# A minibinder for a Microcoleus pentapeptide repeat protein

The binder covers the C-terminal loops of a pentapeptide repeat-containing protein from an unclassified Microcoleus, possibly one domain of a longer chain. This surface mixes hydrophobic and charged side chains with exposed backbone, and the 68-residue binder meets it with two helices and their connecting loop.

Target sequence: MNEEEEEEEEEEEEKREAEWMRICNSRKRLWFEEVLRRYDAGERDFSLIKVNLTGDQCKDGYFSGVNLSGANFRESDLQRLVFYGQGINFSGADLSDLDLAYAHFEDADSSGANLSGACLWRANFRRADLTGANFSRSDLQETGFHLTNLSRCKF

Starting binder: MSFDTPDDREERRKFKNMKNQLENGEMSEEEIIKLLRIFKKNGEDDAVRILIEELGEELDPEEVKKFL

The two are predicted to dock like this:
């Protein structure tokens, strides 16, 4: 490659890097403890956030039983929170269009949740309550529904 | 007559609730057929069988045949 071609590649790479940084900065970064504190204070709009986790919080079952019912997570990045949230309460939450592949929803209360357009590939809802949940346009390939309450669901 | 496991009995109870919702219009035949397709694609053969046993007579026979 000549010098001119190398300079063009470096410029394009810097442009991609800058665009990546703008995308990353479009979301408000919140530690999960801050999300929970705000939720306990009555906040429900958690759209356009990125949840930060510590290494200790990335262990399976760490967030079991957490209550985030009614929370709006539209256009957010939950950054594996759902992989550690067995028995989590997302009832009535807006989880639409999120990447929830491999999510751990065993024993979850997700009744009335909006999961439309979500990627739920290999997510596991074993024994979950999904009464009234909306799965329209979601990717349910290899999704586990054993012993799941699917009453009044939309697909 | 089939001999259900405890899990099969619980699954059957949940599908009976869906039968009531189909009768009340709270759930459509289309939604049940979509669920059958999801179960079949995911290899949930027991769920397919039990759902057809509980709701099959309420569904279009031509659609049900695809799962037998």
């Amino acid at each position: 490659m000549n010098e001119e071609e190398e300079e063009e590649e470096e410029e394009e790479e810097e442009k991609r890097e800058a665009e990546w940084m703008r995308i990353c900065n479009s979301r408000k970064r919140l530690w999960f403890e801050e999300v929970l504190r705000r939720y306990d204070a009555g906040e429900r709009d958690f759209s356009l956030i990125k949840v930060n986790l510590t290494g200790d919080q990335c262990k399976d079952g760490y967030f079991s039983g957490v209550n985030l019912s009614g929370a709006n997570f539209r256009e957010s990045d939950l950054q594996r929170l759902v992989f550690y949230g067995q028995g989590i309460n997302f009832s009535g939450a807006d989880l639409s269009d999120l990447d929830l592949a491999y999510a751990h929803f065993e024993d979850a209360d997700s009744s009335g949740a909006n999961l439309s357009g979500a990627c739920l590939w290999r997510a596991n809802f074993r024994r979950a309550d999904l009464t009234g949940a909306n799965f329209s346009r979601s990717d349910l390939q290899e999704t586990g529904f054993h012993l799941t309450n699917l009453s009044r669901c939309k697909f | 007559m089939s001999f259900d496991t405890p899990d099969d009995r619980e699954e059957r109870r949940k599908f009976k609730n869906m039968k009531n919702q189909l009768e009340n219009g709270e759930m459509s035949e289309e939604e049940i057929i979509k669920l059958l397709r999801i179960f079949k694609k995911n290899g949930e053969d027991d769920a397919v069988r039990i759902l057809i046993e509980e709701l099959g007579e309420e569904l279009d026979p031509e659609e049900v045949k695809k799962f037998l």

All structures and binding effects described here are computed, not measured. Every mutation is made in the binder, on the best design so far; residues numbered above 100 belong to the target.

## 1. Glu26→Phe

Glu26, in the binder's connecting loop, rests against target Arg152. Phenylalanine here is predicted to be damaging. The model cannot place this variant with confidence, so its contacts are unknown, but losing a negative charge beside arginine is a plausible cause.

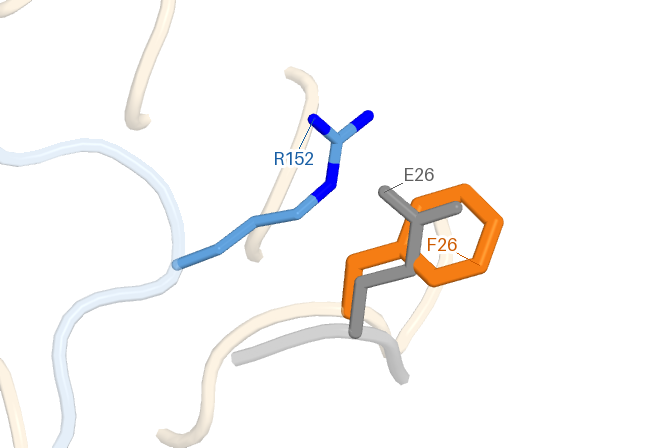
Glu26→Phe beside Arg152, with the old side chain gray, the new one orange and target residues blue. In every panel, a dashed line is a polar contact in that particular model; the description keeps to bonds found in a majority of the models.

## 2. Lys14→Leu

On helix 1, Lys14 hydrogen-bonds to the backbone of target Leu147. With leucine, predicted affinity increases greatly. Leu14 lies against Leu147 and Asn149, and hydrophobic contact probably outweighs both the lysine's bond and the bond that binder Glu11 loses to the same backbone. This becomes the best design so far.

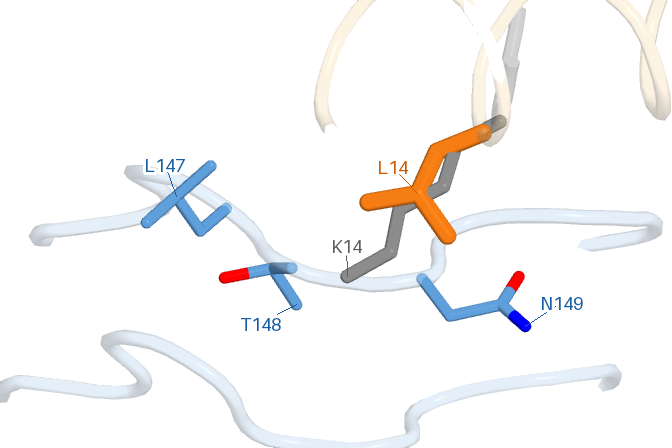
Lys14→Leu with target Leu147, Thr148 and Asn149.

## 3. Asp7→Trp

Asp7, early in helix 1, touches target His146 and Leu147. The mutation brings a predicted loss. Tryptophan keeps only Leu147; elsewhere, binder Phe39 gains contact with Phe145 while Glu26 leaves Arg152. Removing an acid near target Arg126 may be the cost.

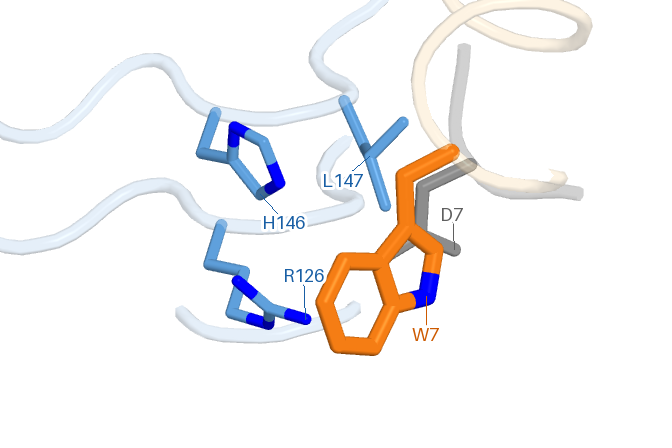
Asp7→Trp with target Arg126, His146 and Leu147.

## 4. Glu11→Leu

Glu11 on helix 1 now only grazes target His146 and Leu147. Predicted binding is sharply reduced with leucine. No reliable binding arrangement emerges, and the glutamate's faint contacts do not explain so large an effect.

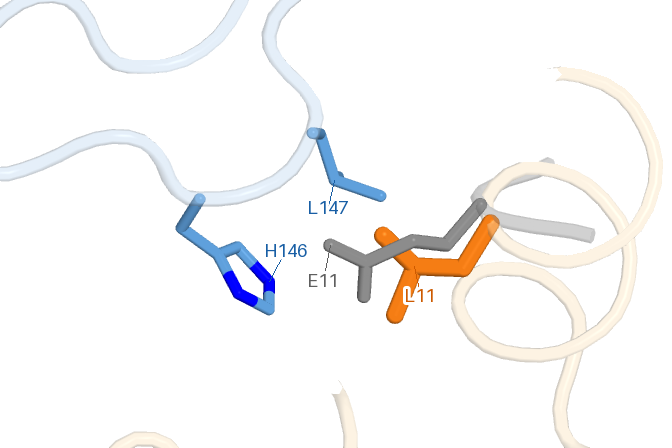
Glu11→Leu with target His146 and Leu147.

## 5. Asp7→Thr

A small polar residue replaces Asp7 and its contacts with target His146 and Leu147. Predicted affinity decreases. Like tryptophan, threonine touches Leu147 but not His146. The shared result from such different sizes suggests that the aspartate's charge matters.

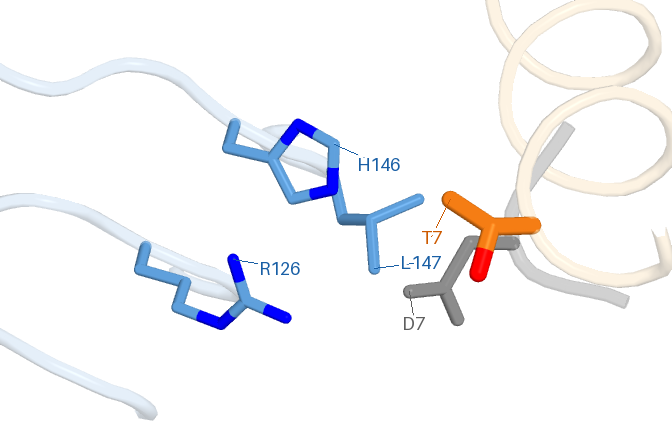
Asp7→Thr with target Arg126, His146 and Leu147.

## 6. Glu31→Asp

Glu31 on helix 2 lies against target Lys154 and hydrogen-bonds to the backbone of Phe155, the last residue shown. Shortening it is predicted to be advantageous. Aspartate keeps both interactions, while binder Phe39 takes over from Ile38 in touching Phe145. The shorter acid may let the helix sit better, though the contacts give no clear explanation. The mutation is carried forward.

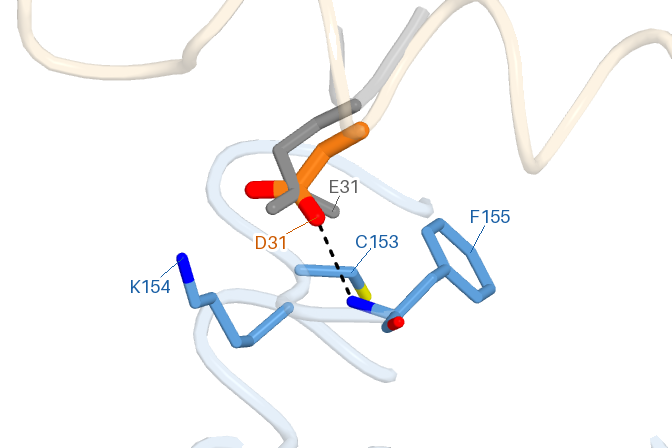
Glu31→Asp with target Cys153, Lys154 and Phe155.

## 7. Gln21→Asp

Gln21 on helix 1 sits against target Ser151 and Arg152, hydrogen-bonding to the serine and to the arginine's backbone. Predicted binding is improved with aspartate. It preserves these interactions and adds a salt bridge to Arg152, the likely source of the gain. Asp21 joins Leu14 and Asp31 in the best design so far.

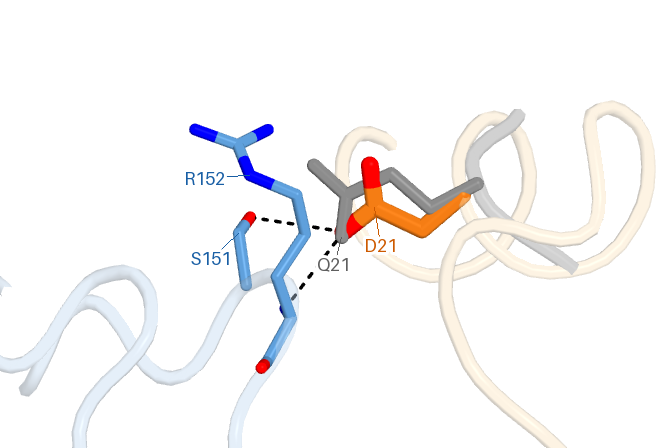
Gln21→Asp with target Ser151 and Arg152.

## 8. Arg37→Lys

Arg37 on helix 2 has no lasting contact with the target. Lysine is predicted to be tolerated, with little change. It also stays clear of the target and retains the charge, which probably explains the result. Arg37 stays.

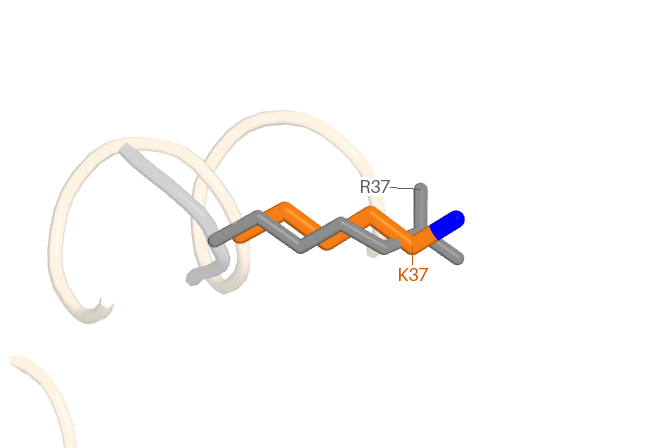
Arg37→Lys, with no target residue near enough to draw.

## 9. Asn42→Tyr

Asn42 on helix 2 hydrogen-bonds to the backbone of target Leu140, Glu142 and Thr143, and touches Glu142. Tyrosine is predicted to be damaging. It leans on Gln141 and Glu142 without making those bonds. Binder Ile38 also loses Leu140, and Asp31 loses the salt bridge it now makes with Lys154. A compact amide seems to fit this backbone in a way a ring cannot.

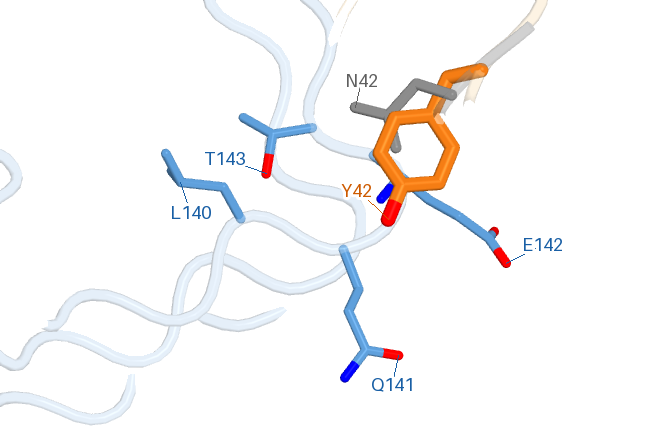
Asn42→Tyr with target Leu140, Gln141, Glu142 and Thr143.

## 10. Glu11→Phe

In the best design so far, Glu11 brushes target Phe145, His146 and Leu147. An aromatic ring here gives a predicted loss. Phe11 presses against His146 and Leu147, and binder Glu44 gains a hydrogen bond to His146. However, Asp7 loses its salt bridge with Arg126, which the new contacts may not repay.

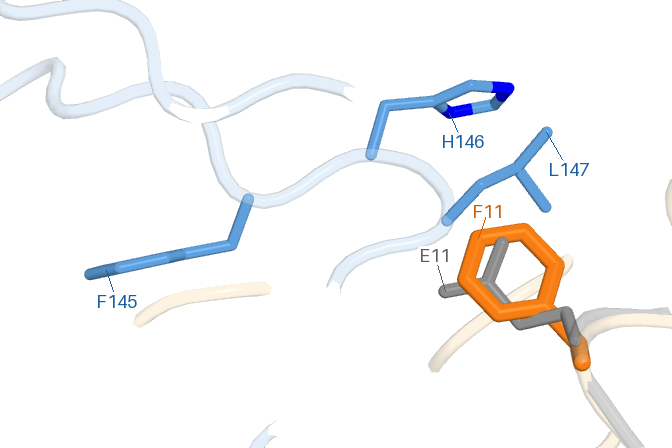
Glu11→Phe with target Phe145, His146 and Leu147.

## 11. Leu68→Lys

Leu68, the binder's last residue, makes no consistent target contact. Predicted binding is essentially unchanged with lysine. The new side chain likewise lies outside the interface, presumably leaving its charge little to act on. Leu68 is retained.

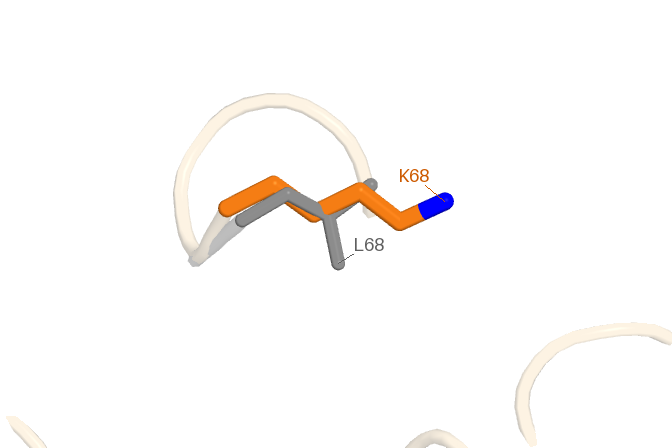
Leu68→Lys, with no target residue close enough to show.

## 12. Met27→Lys

Met27, in the connecting loop, nestles against target Arg152 and Cys153. Lysine causes a large predicted loss. It touches Arg152 and hydrogen-bonds to the backbone of Leu150 and Cys153, but binder Asp21 loses its bond to Ser151, and Asp31 loses its contact and salt bridge with Lys154. A positive charge near these basic target residues probably unsettles the surrounding interactions.

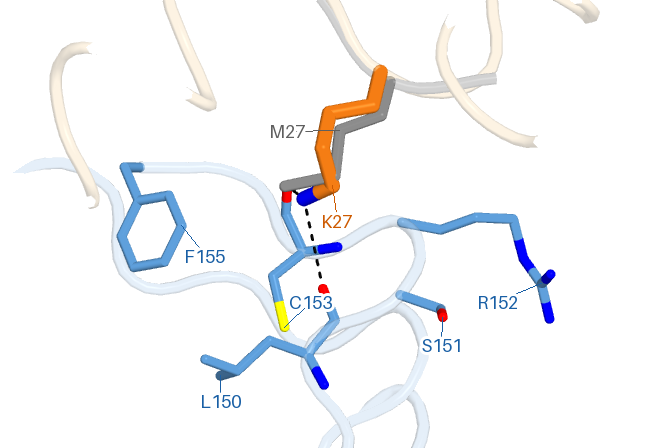
Met27→Lys with target Leu150, Ser151, Arg152, Cys153 and Phe155.

## 13. Met27→Ile

A branched hydrophobic residue takes the place of Met27 against target Arg152 and Cys153. Predicted affinity decreases, though less than with lysine. Isoleucine only skims Leu150, Arg152 and Cys153, and binder Asp31 again loses its salt bridge. The site appears to need methionine's flexible reach as well as its neutrality.

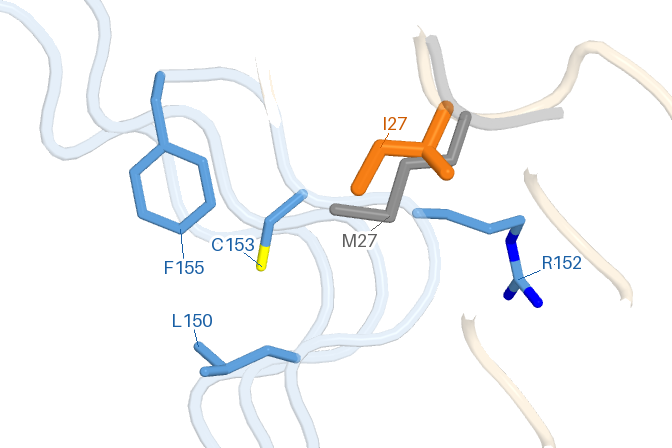
Met27→Ile with target Leu150, Arg152, Cys153 and Phe155.

## 14. Glu10→Asp

Glu10 on helix 1 rests on target Leu147. The shorter acid is predicted to be tolerated, with no clear gain. Aspartate hardly reaches Leu147, suggesting that this contact contributes little. Glu10 remains.

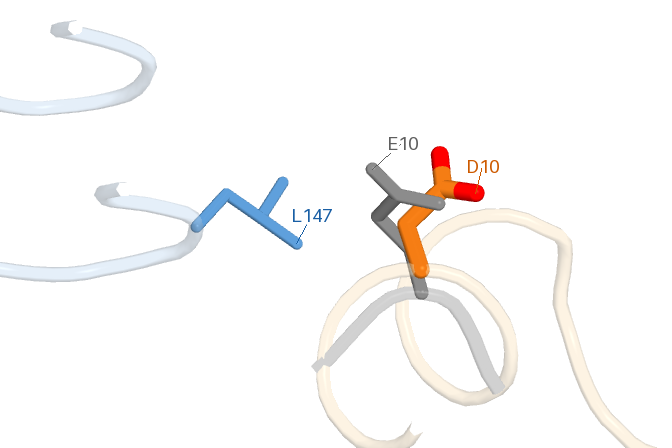
Glu10→Asp beside target Leu147.

## 15. Asp31→Met

Asp31 on helix 2 touches target Lys154, forms a salt bridge with it and hydrogen-bonds to the Phe155 backbone. Methionine is predicted to be severely damaging. It still touches Lys154 but makes neither polar interaction. Since glutamate and aspartate both bond to Phe155, an acidic group seems important here.

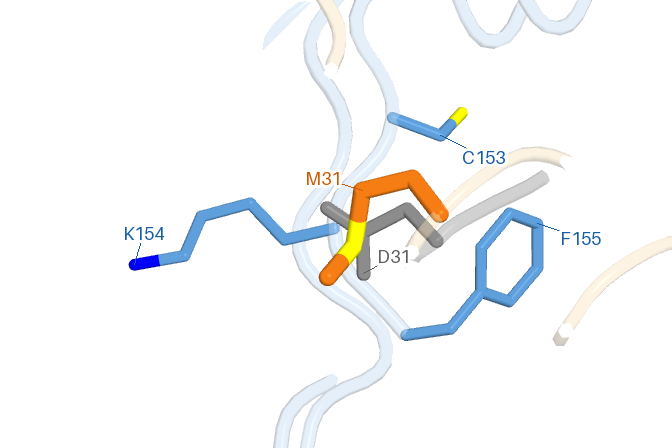
Asp31→Met with target Cys153, Lys154 and Phe155.

## 16. Glu11→Tyr

Tyrosine replaces Glu11, which lightly touches target Phe145, His146 and Leu147. Predicted binding is about unchanged. Tyr11 hydrogen-bonds to His146 and the Leu147 backbone, and lies against Leu147; binder Met27 gains contact with Ser151, and Phe39 with Leu150. Meanwhile, Asp7 loses its salt bridge, Asp21 its bond to the Arg152 backbone, and Ile38 its contact with Leu140. Hydrogen bonds unavailable to phenylalanine may offset these losses. Glu11 stays.

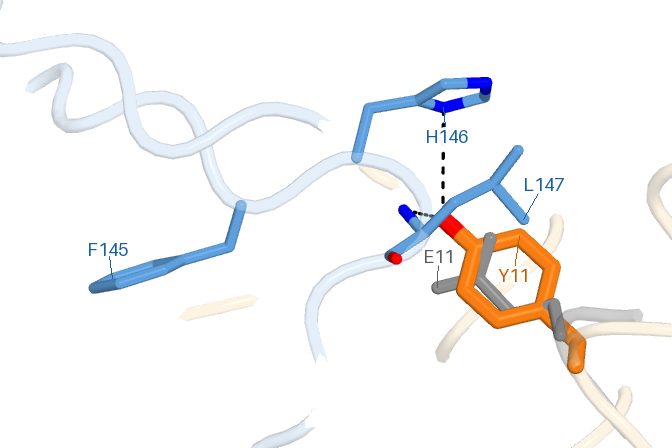
Glu11→Tyr with target Phe145, His146 and Leu147.

## 17. Glu11→Leu

This variant repeats the mutation of variant 4 with Asp21 and Asp31 present, where Glu11 grazes target Phe145, His146 and Leu147. Predicted affinity decreases, less steeply than before. Leucine contacts Leu147, and binder Asp7 trades its Arg126 salt bridge for a hydrogen bond to His146. Ile38 loses Leu140 and Phe39 loses Phe145. As with phenylalanine, nonpolar contact apparently fails to compensate for disturbances elsewhere.

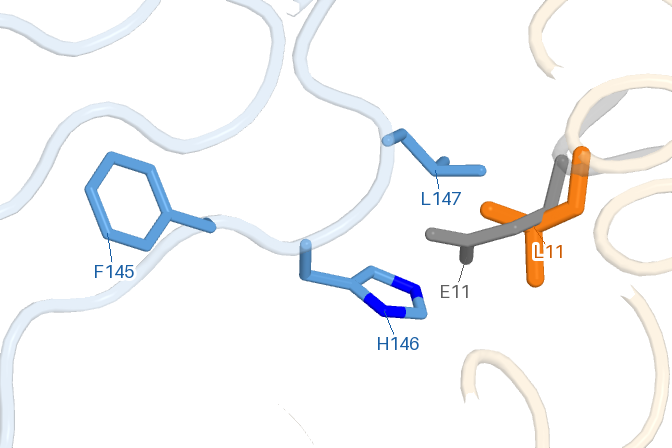
Glu11→Leu with target Phe145, His146 and Leu147.

## The resulting design

The best design overall is variant 7, carrying Lys14→Leu, Glu31→Asp and Gln21→Asp. Its predicted binding is greatly improved over the start, and its interface is modelled with confidence.

Final binder: MSFDTPDDREERRLFKNMKNDLENGEMSEEDIIKLLRIFKKNGEDDAVRILIEELGEELDPEEVKKFL

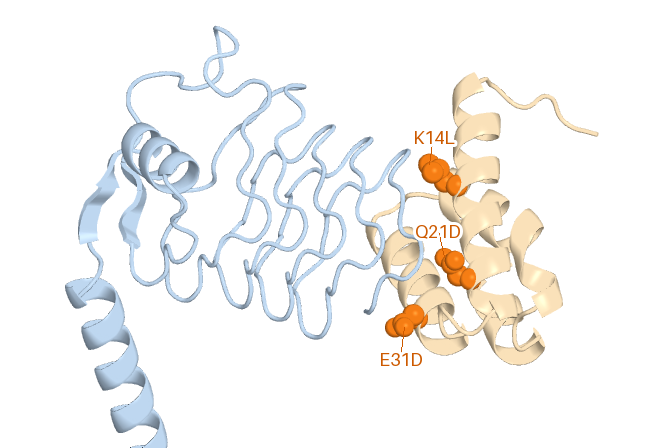
The final complex, with the target pale blue, the binder pale orange and side chains that differ from the start as orange spheres.

## What this target wants from a binder

The predictions favor leucine at binder position 14, against target Leu147 and Asn149, and acids facing the target's basic residues: Asp7 at Arg126, Asp21 and Glu26 at Arg152, and Asp31 at Lys154 and the Phe155 backbone. They also favor flexible, neutral Met27 beside Arg152 and Cys153, and Asn42's amide against the backbone of Leu140, Glu142 and Thr143.

Binder Met18, Leu35, Ile38 and Phe39 cover the target's hydrophobic Leu140, Phe145, Leu150 and Phe155, and Lys34 bonds to the Phe155 backbone, although no variant tests these positions. The mutations at positions 10, 37 and 68 make little predicted difference.

The predictions argue against removing the acids at 7, 26 or 31, placing positive charge or branching at 27, or putting a bulky ring at 42. At position 11, they favor a side chain able to hydrogen-bond, such as glutamate or tyrosine, over purely nonpolar leucine or phenylalanine.